# Tuning a nanobody against HypA

The target is the hydrogenase maturation factor HypA from Methanonatronarchaeia: MHEFSVAEAIVKKTIEIADKKDAKSVEKIKIQKGNLAHINNEQLVFCLDALKENSKLLENVEIEIETTEVTIKCKCGYEGSIEEKNHLNDIIMALKCPNCGKTDPEIEKGREITIENIEIKK

The starting binder is a 117-residue nanobody: QVQLQESGGGLVQPGGSLRLSCAASGSISGFDILGWYRQAPGKQRELVAAINRSGKTLYADSVKGRFTISRDNAKNTVYLQMNSLKPEDTAVYYCTAHGMSDFEEYWGQGTQVTVSS

Predicted starting complex, target first:
């Protein structure tokens, strides 16, 4: 159900932007998705595809999802990425500073899902 | 407003089959996503299968090739055909429906499926 709420927010925001710009259609939505986001890419696409069928603005839209890496900020002074490319659980278990080994670094990036770009046709 | 009621659960031997049904108190043709979730004791609820308005489906990797979701709009019913059942499929199965106009979410009360020798 988290998946559906995220997809709803993306669709609502896209429609708001498209209406403000007097778009006739939305051609593409580019989404940045962090690896610590609890939604699977396949699930997000499925939900977005289901929701776009209710809008003429979106009926033919292409959805592109780009996964962003997890970055941390540690009290030891390290700022940067950690090892990722595994399942969400593996990423959580690998949340430790590569410089000092502490297991509670501050997560700087990797939890967010954002609209990077919307391509429209006027 | 819409009530969902699952049926068809029960005890079955490994390798067996069950067909779950989910009857809705109203029309299901207006829902954008119909689905099945399951929850085993002590585990998180997980998506099993979903079907959208156009008939496109999504399956959890653990059930691909064994389970089939379908819908019958005339009967306001969603089905889950479960073949080649394994002990790992033991769970309470919930029918779900997700509506677009109010982004409403409906859940059934669940039906127990137990796969055991």
């Amino acid at each position: 159900m988290h998946e559906f709420s995220v997809a709803e927010a993306i669709v609502k925001k896209t429609i708001e932007i498209a209406d403000k710009k007097d778009a006739k259609s939305v051609e593409k939505i580019k989404i940045q998705k962090g690896n610590l986001a609890h939604i699977n890419n396949e699930q997000l696409v499925f939900c977005l595809d289901a929701l776009k069928e209710n809008s003429k603005l979106l009926e033919n839209v292409e959805i592109e999802i780009e996964t962003t890496e997890v970055t941390i900020k540690c009290k030891c002074g390290y700022e940067g990425s950690i090892e990722e490319k595994n399942h969400l659980n593996d990423i959580i278990m690998a949340l430790k500073c590569p410089n000092c080994g502490k297991t509670d670094p501050e997560i700087e990036k990797g939890r967010e899902i954002t609209i990077e770009n919307i391509e429209i046709k006027k | 407003q819409v009530q969902l009621q699952e049926s068809g659960g029960g005890l079955v031997q490994p390798g067996g089959s069950l067909r779950l049904s989910c009857a809705a108190s109203g029309s299901i043709s207006g829902f954008d996503i119909l689905g099945w979730y399951r929850q085993a004791p002590g585990k998180q609820r997980e998506l099993v299968a979903a079907i959208n308005r156009s008939g496109k489906t999504l399956y959890a990797d653990s059930v691909k090739g064994r389970f089939t979701i379908s819908r019958d709009n005339a009967k306001n019913t969603v089905y889950l055909q479960m073949n080649s059942l394994k002990p790992e499929d033991t769970a309470v199965y919930y029918c779900t429906a997700h509506g677009m106009s109010d982004f409403e979410e409906y859940w059934g009360q669940g039906t127990q499926v137990t796969v055991s020798s």

The site on HypA is mostly helical. Its Phe4, Phe46, Cys47, Ala50 and Leu51 form a nonpolar patch, with the N-terminal Met1 nearby and polar residues such as Glu8, Lys12, Glu42, Gln43, Glu53 and Asn54 around it. The nanobody meets this surface with all three CDR loops and some framework residues.

Every structure here, and every judgment of whether a mutation helps or hurts binding, is computed rather than measured. Each mutant is compared with its parent, the best design so far. Numbering is sequential along each chain, with no antibody scheme.

## 1. Asn52Glu/Leu58Arg

If Asn52Glu/Leu58Arg is made in CDR2, the nanobody is predicted to bind far worse. In the parent, both residues rest on HypA's Phe46, and Leu58 also meets the target's Glu42 and Gln43. The mutant has no reliable pose, but crowding two charges around an aromatic ring is plausibly costly.

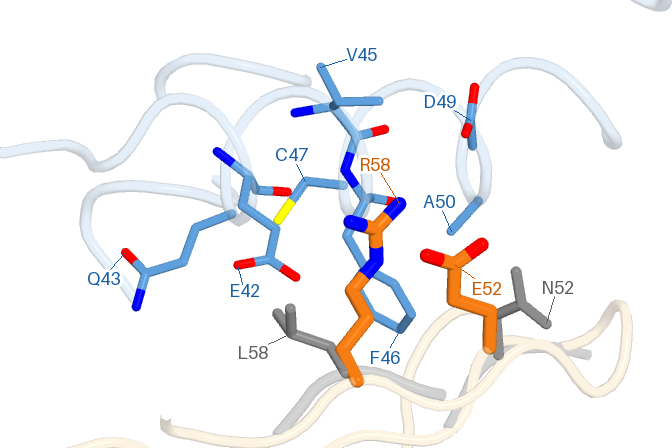
Asn52Glu/Leu58Arg overlaid on the parent's pose near HypA's Glu42, Gln43 and Phe46, with old side chains gray, new ones orange and target residues blue. Here and below, any dashes link polar atoms that lie close in one sampled model; the text goes by what most predictions agree on, which may be fewer bonds.

## 2. His98Glu/Met100Phe

If tested, His98Glu/Met100Phe should come out far behind the parent. In CDR3, His98 lies against the target's Phe4, and Met100 against its Leu51 and Asn54. No convincing complex forms, so either the new charge or the rigid ring could be responsible.

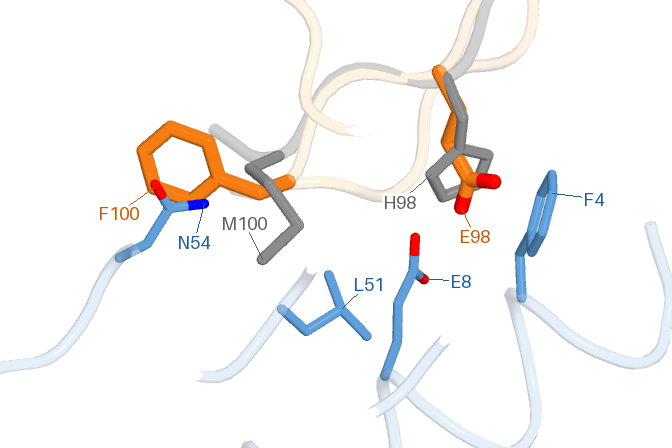
His98Glu/Met100Phe overlaid on the parent's pose, beside HypA's Phe4, Glu8, Leu51 and Asn54.

## 3. Phe103Ser/Glu105Gln

Introduced into CDR3, Phe103Ser/Glu105Gln is a predicted improvement. Phe103 leans on the target's Glu8 and Lys12, whereas serine only grazes Glu8. Gln105 keeps the old contact with HypA's Met1 and adds a hydrogen bond to its backbone. That bond may help, as may removing a greasy ring from charged surroundings. Both mutations carry forward.

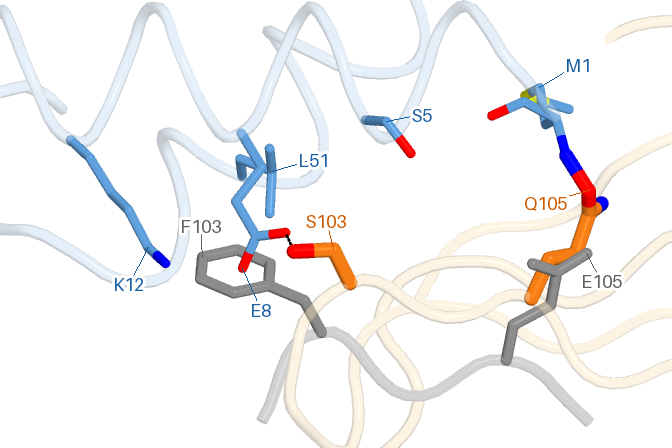
Phe103Ser/Glu105Gln with HypA's Met1, Glu8 and Lys12.

## 4. Ile33Val/Ile51Val

The predicted outcome of Ile33Val/Ile51Val is little change, and the parent stays. Ile33 in CDR1 covers the target's Phe4, Phe46, Cys47 and Ala50. The shorter valine keeps only the two aromatic partners, which apparently suffices. Binder position 51 just brushes Phe46 either way.

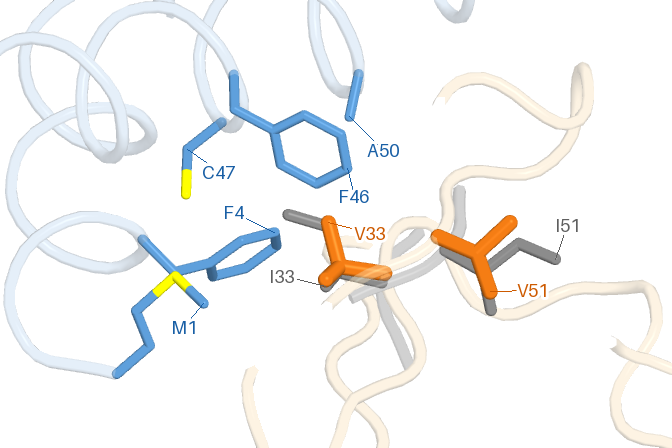
Ile33Val/Ile51Val with HypA's Phe4, Phe46, Cys47 and Ala50.

## 5. His98Glu/Ser103Tyr

With His98Glu/Ser103Tyr, the nanobody is expected to bind far worse, and it cannot be placed reliably. Glutamate again replaces the ring that meets HypA's Phe4, making it a suspect, although the bulky tyrosine near the target's Glu8 could also contribute.

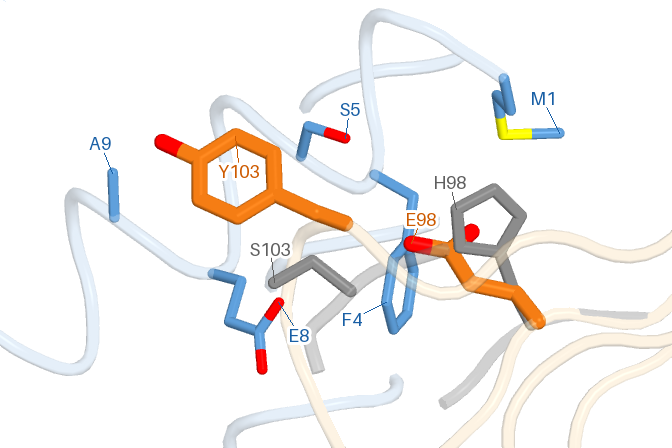
His98Glu/Ser103Tyr overlaid on the parent's pose, near HypA's Phe4 and Glu8.

## 6. Thr57Asn

Thr57Asn should come out about level with the parent, and is not kept. Either side chain at this CDR2 position only skims the target's Phe46, so there seems little to gain or lose.

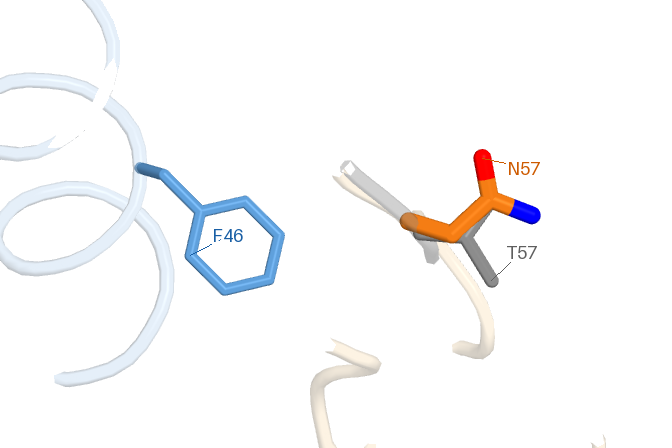
Thr57Asn beside HypA's Phe46.

## 7. Arg53Glu/Ser103Tyr

In this binder, Arg53Glu/Ser103Tyr is a large predicted setback, leaving no dependable pose. The parent's Arg53 hydrogen-bonds to HypA's Asn54, and reversing its charge may repel the target's neighboring Glu53. Tyrosine at binder position 103 has now appeared in two poor mutants, though never alone.

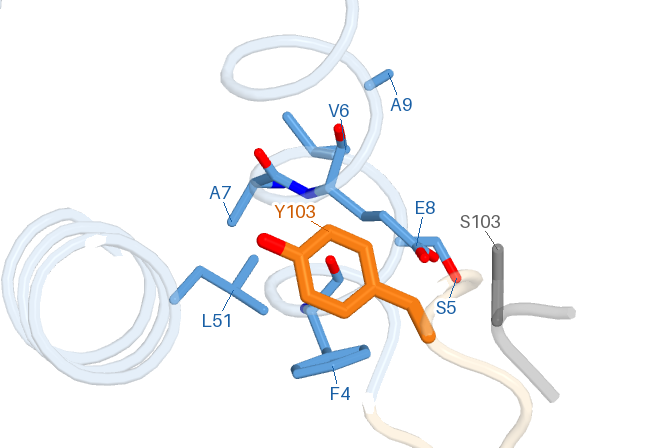
Ser103Tyr overlaid on the parent's pose, near HypA's Phe4, Ser5 and Glu8.

## 8. Leu58Phe/Ser103Phe

The computed outcome of Leu58Phe/Ser103Phe is a heavy loss. Rings replace the leucine lying across HypA's Glu42, Gln43 and Phe46 and the serine near its Glu8. The starting design accommodates Phe103, and with no trustworthy pose here, contacts do not explain the size of the drop.

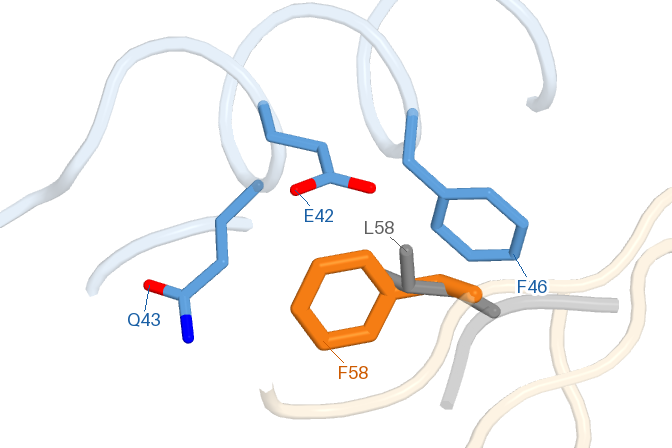
Leu58Phe with HypA's Glu42, Gln43 and Phe46.

## 9. Leu58Thr/Gln105Trp

If Leu58Thr/Gln105Trp is made, binding is predicted to weaken. Thr58 still reaches the target's Phe46 but lets go of Glu42 and Gln43. Trp105 trades its hold on HypA's Met1 for contact with Phe4 and a hydrogen bond to Glu8. Among other shifts, the binder's Arg53 loses its bond to the target's Asn54. The new contacts apparently do not repay the losses.

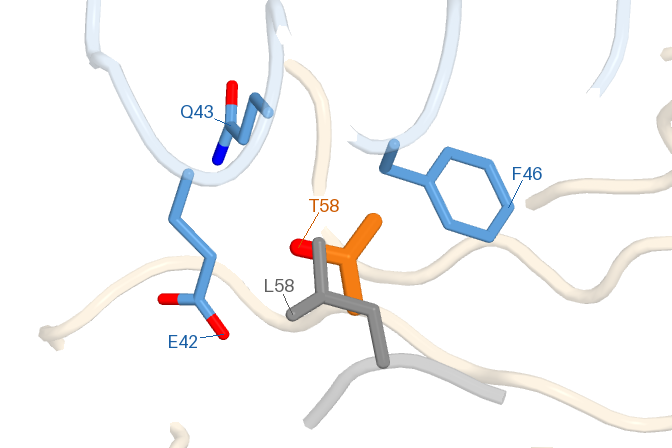
Leu58Thr with HypA's Glu42, Gln43 and Phe46.

## 10. Asn52Val

If tested, Asn52Val should fall far behind the parent. Asn52 makes only glancing contact with HypA's Phe46, Ala50 and Glu53, yet the mutant has no credible pose. Such light contacts do not explain this; perhaps a branched, nonpolar side chain disturbs CDR2.

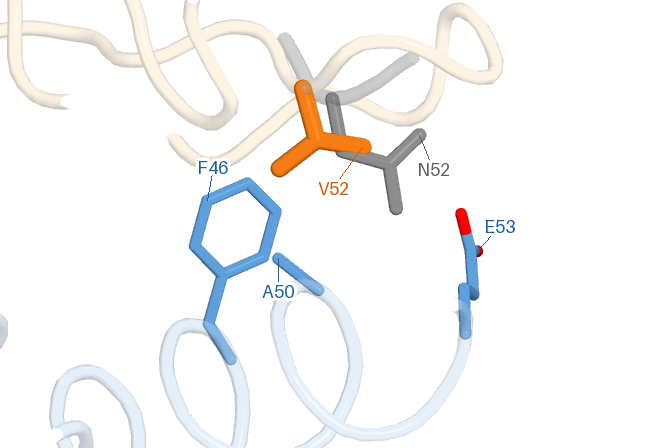
Asn52Val with HypA's Phe46, Ala50 and Glu53.

## 11. Ile33Thr

Introduced alone, Ile33Thr is a major predicted setback, with no reliable complex. Threonine is about the size of the valine tolerated earlier, so the likely problem is its hydroxyl, which would have to shed water to sit against HypA's Phe4 and Phe46.

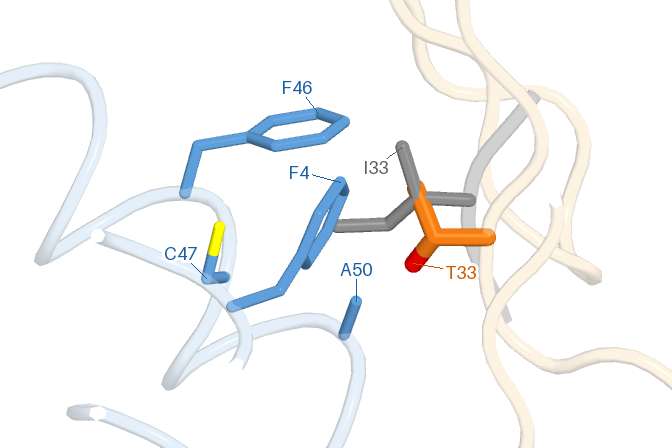
Ile33Thr with HypA's Phe4, Phe46, Cys47 and Ala50.

## 12. Asn52Phe/Ser103Asp

The predicted result of Asn52Phe/Ser103Asp is a large loss, and the pose is uncertain. Phenylalanine may be too big for the space by HypA's Phe46 and Ala50, while aspartate may repel its Glu8. The two effects cannot be separated.

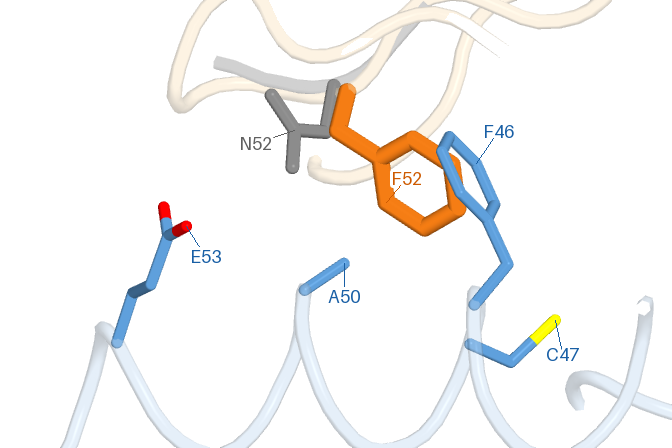
Asn52Phe overlaid on the parent's pose, near HypA's Phe46, Ala50 and Glu53.

## 13. Asn52Ser/Leu58Tyr

With Asn52Ser/Leu58Tyr, the nanobody is predicted to bind better. Ser52 settles against the target's Phe46 and Ala50, which asparagine only grazes, and hydrogen-bonds to its Glu53. Tyr58 keeps leucine's partners and adds a hydrogen bond to HypA's Gln43. The binder's Ser54 also gains a backbone hydrogen bond with Glu53, suggesting a snugger CDR2. The pair carries forward and shares the credit.

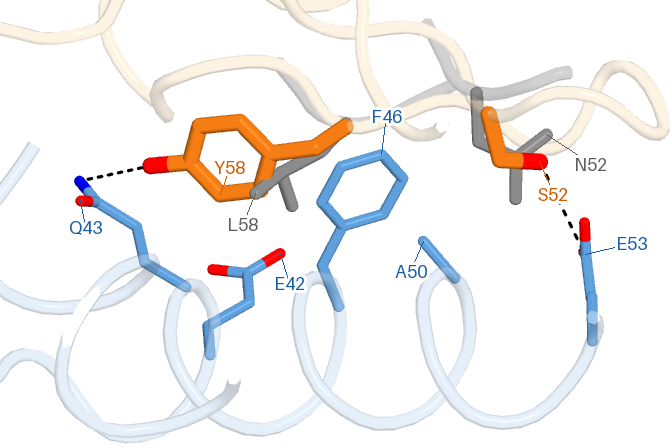
Asn52Ser/Leu58Tyr with HypA's Gln43, Phe46, Ala50 and Glu53.

## 14. His98Phe

His98Phe should come out ahead of the parent. Histidine meets the target's Phe4, while phenylalanine reaches both Phe4 and Met1, and a nonpolar ring probably suits these greasy partners better. The binder's Gln105 gains contact with Phe4 and a hydrogen bond to HypA's Ser5, though framework Leu47 slips off Met1. This mutant becomes the parent.

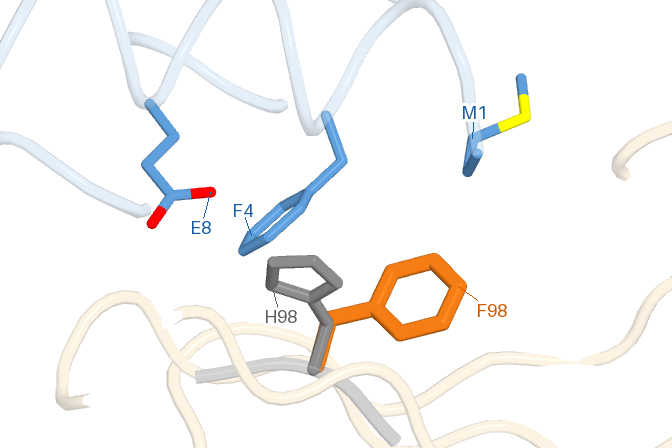
His98Phe with HypA's Met1, Phe4 and Glu8.

## 15. Asp32Trp/Tyr58Leu

Introduced into this parent, Asp32Trp/Tyr58Leu is a predicted setback. In CDR1, Trp32 spreads onto HypA's Phe4 and Ala50 but gives up aspartate's hydrogen bond to Asn54. Leu58 likewise loses the bond to the target's Gln43, and the binder's Met100 leaves HypA's Glu8 and Val11. The larger ring seemingly cannot make up for these losses.

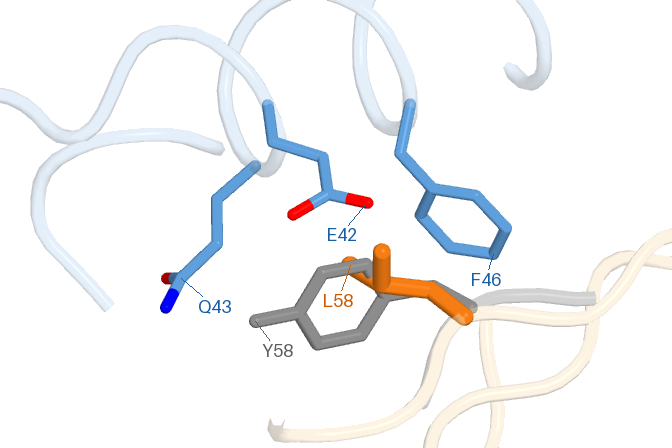
Tyr58Leu with HypA's Glu42, Gln43 and Phe46.

## 16. Ser52Arg/Ser103Gly

The computed outcome of Ser52Arg/Ser103Gly is a large loss, even though Arg52 forms a salt bridge with HypA's Glu53. In this parent, Ser103 hydrogen-bonds to the target's Glu8 and Lys12, and glycine loses both bonds. The binder's Ile33 also comes off HypA's Phe46, and Phe98 off its Met1, so arginine's bulk may be displacing the core.

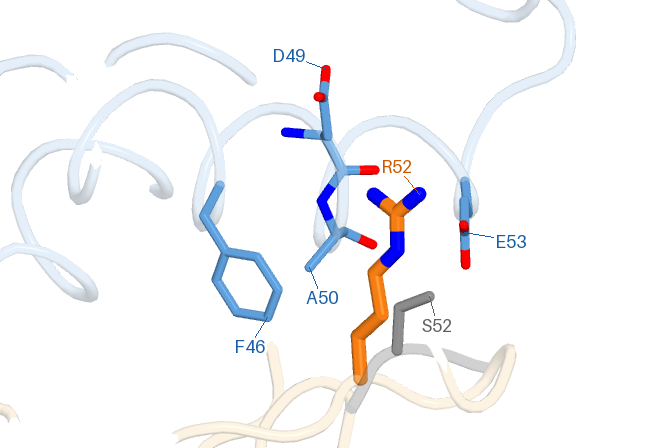
Ser52Arg with HypA's Phe46, Asp49, Ala50 and Glu53.

## 17. Tyr59Arg

If Tyr59Arg is made, the nanobody is expected to bind about equally well. Both side chains have only marginal contact with the target's Glu42, and arginine forms no salt bridge. The parent stays.

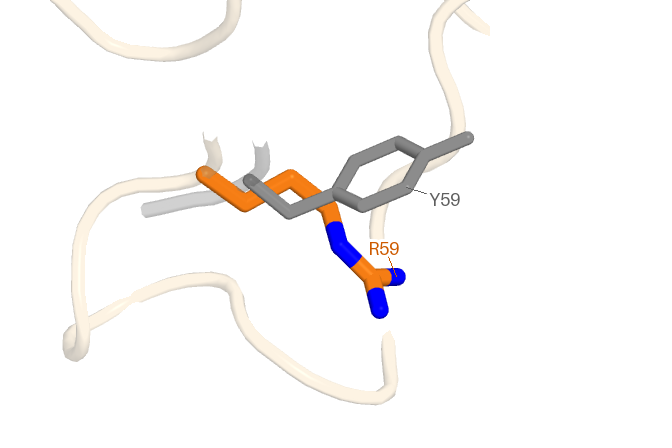
Tyr59Arg, with no target residue close enough to draw.

## 18. Ile33Asn/Tyr59Arg

If tested, Ile33Asn/Tyr59Arg should land far behind the parent, with no dependable pose. Since Tyr59Arg alone is neutral, the likely cause is Asn33, a polar amide facing HypA's nonpolar patch.

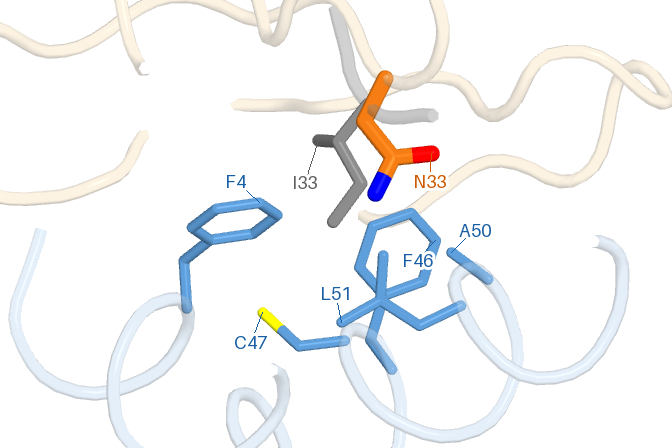
Ile33Asn overlaid on the parent's pose, near HypA's Phe4, Phe46, Cys47 and Ala50.

## 19. Ser54Ala/Phe98Val

In this binder, Ser54Ala/Phe98Val is a predicted setback. Ala54 keeps the backbone hydrogen bond with HypA's Glu53 but lacks the hydroxyl for the side-chain bond. Val98 holds the target's Phe4 but no longer reaches Met1, and Gln105 loses its bond to HypA's Ser5. Either mutation could be responsible, and new contacts from framework Tyr37 apparently do not compensate.

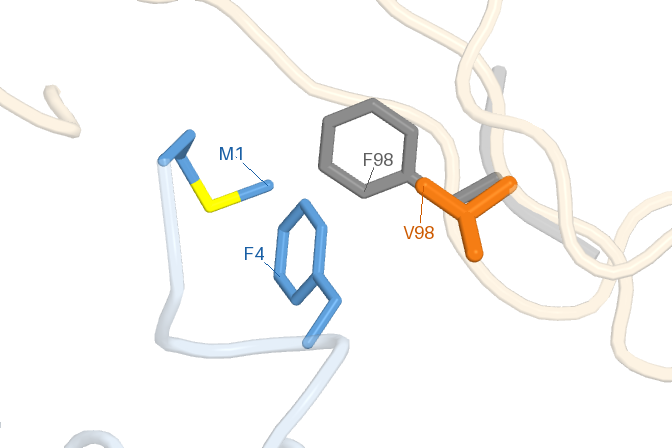
Phe98Val with HypA's Met1 and Phe4.

## The final design

The best design is mutant 14, which carries Asn52Ser/Leu58Tyr/His98Phe/Phe103Ser/Glu105Gln. It has a confidently modelled interface and is predicted to bind far better than the start.

Its sequence is: QVQLQESGGGLVQPGGSLRLSCAASGSISGFDILGWYRQAPGKQRELVAAISRSGKTYYADSVKGRFTISRDNAKNTVYLQMNSLKPEDTAVYYCTAFGMSDSEQYWGQGTQVTVSS

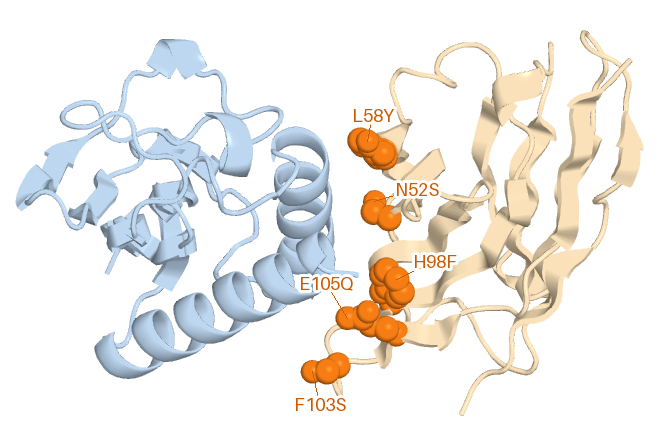
The final complex, with HypA pale blue, the nanobody pale orange and side chains that differ from the start as orange spheres.

## What HypA wants from a binder

The predictions favor a nonpolar center. Binder position 33 needs an aliphatic side chain, isoleucine or valine, against HypA's Phe4 and Phe46. Position 98 does best with phenylalanine spanning the target's Met1 and Phe4.

Around that center, they favor mostly uncharged hydrogen bonders: Tyr58 to HypA's Gln43 while covering Phe46, Ser54 to its Glu53, Ser103 to its Glu8 and Lys12, and Gln105 to its Ser5 and Met1 backbone. A small serine suits binder position 52, and the original Asp32 and Met100 hold the target's Leu51 and Asn54. These preferences are less certain, since they mostly come from paired mutations.

The predictions argue against polar residues at binder position 33, glutamate at 98, and branched or bulky residues at 52. Large rings at 103 are also suspect, while the changes tried at 57 and 59 make little difference. A new salt bridge or a bigger side chain is unlikely to pay if it costs the core packing or the hydrogen bonds around it.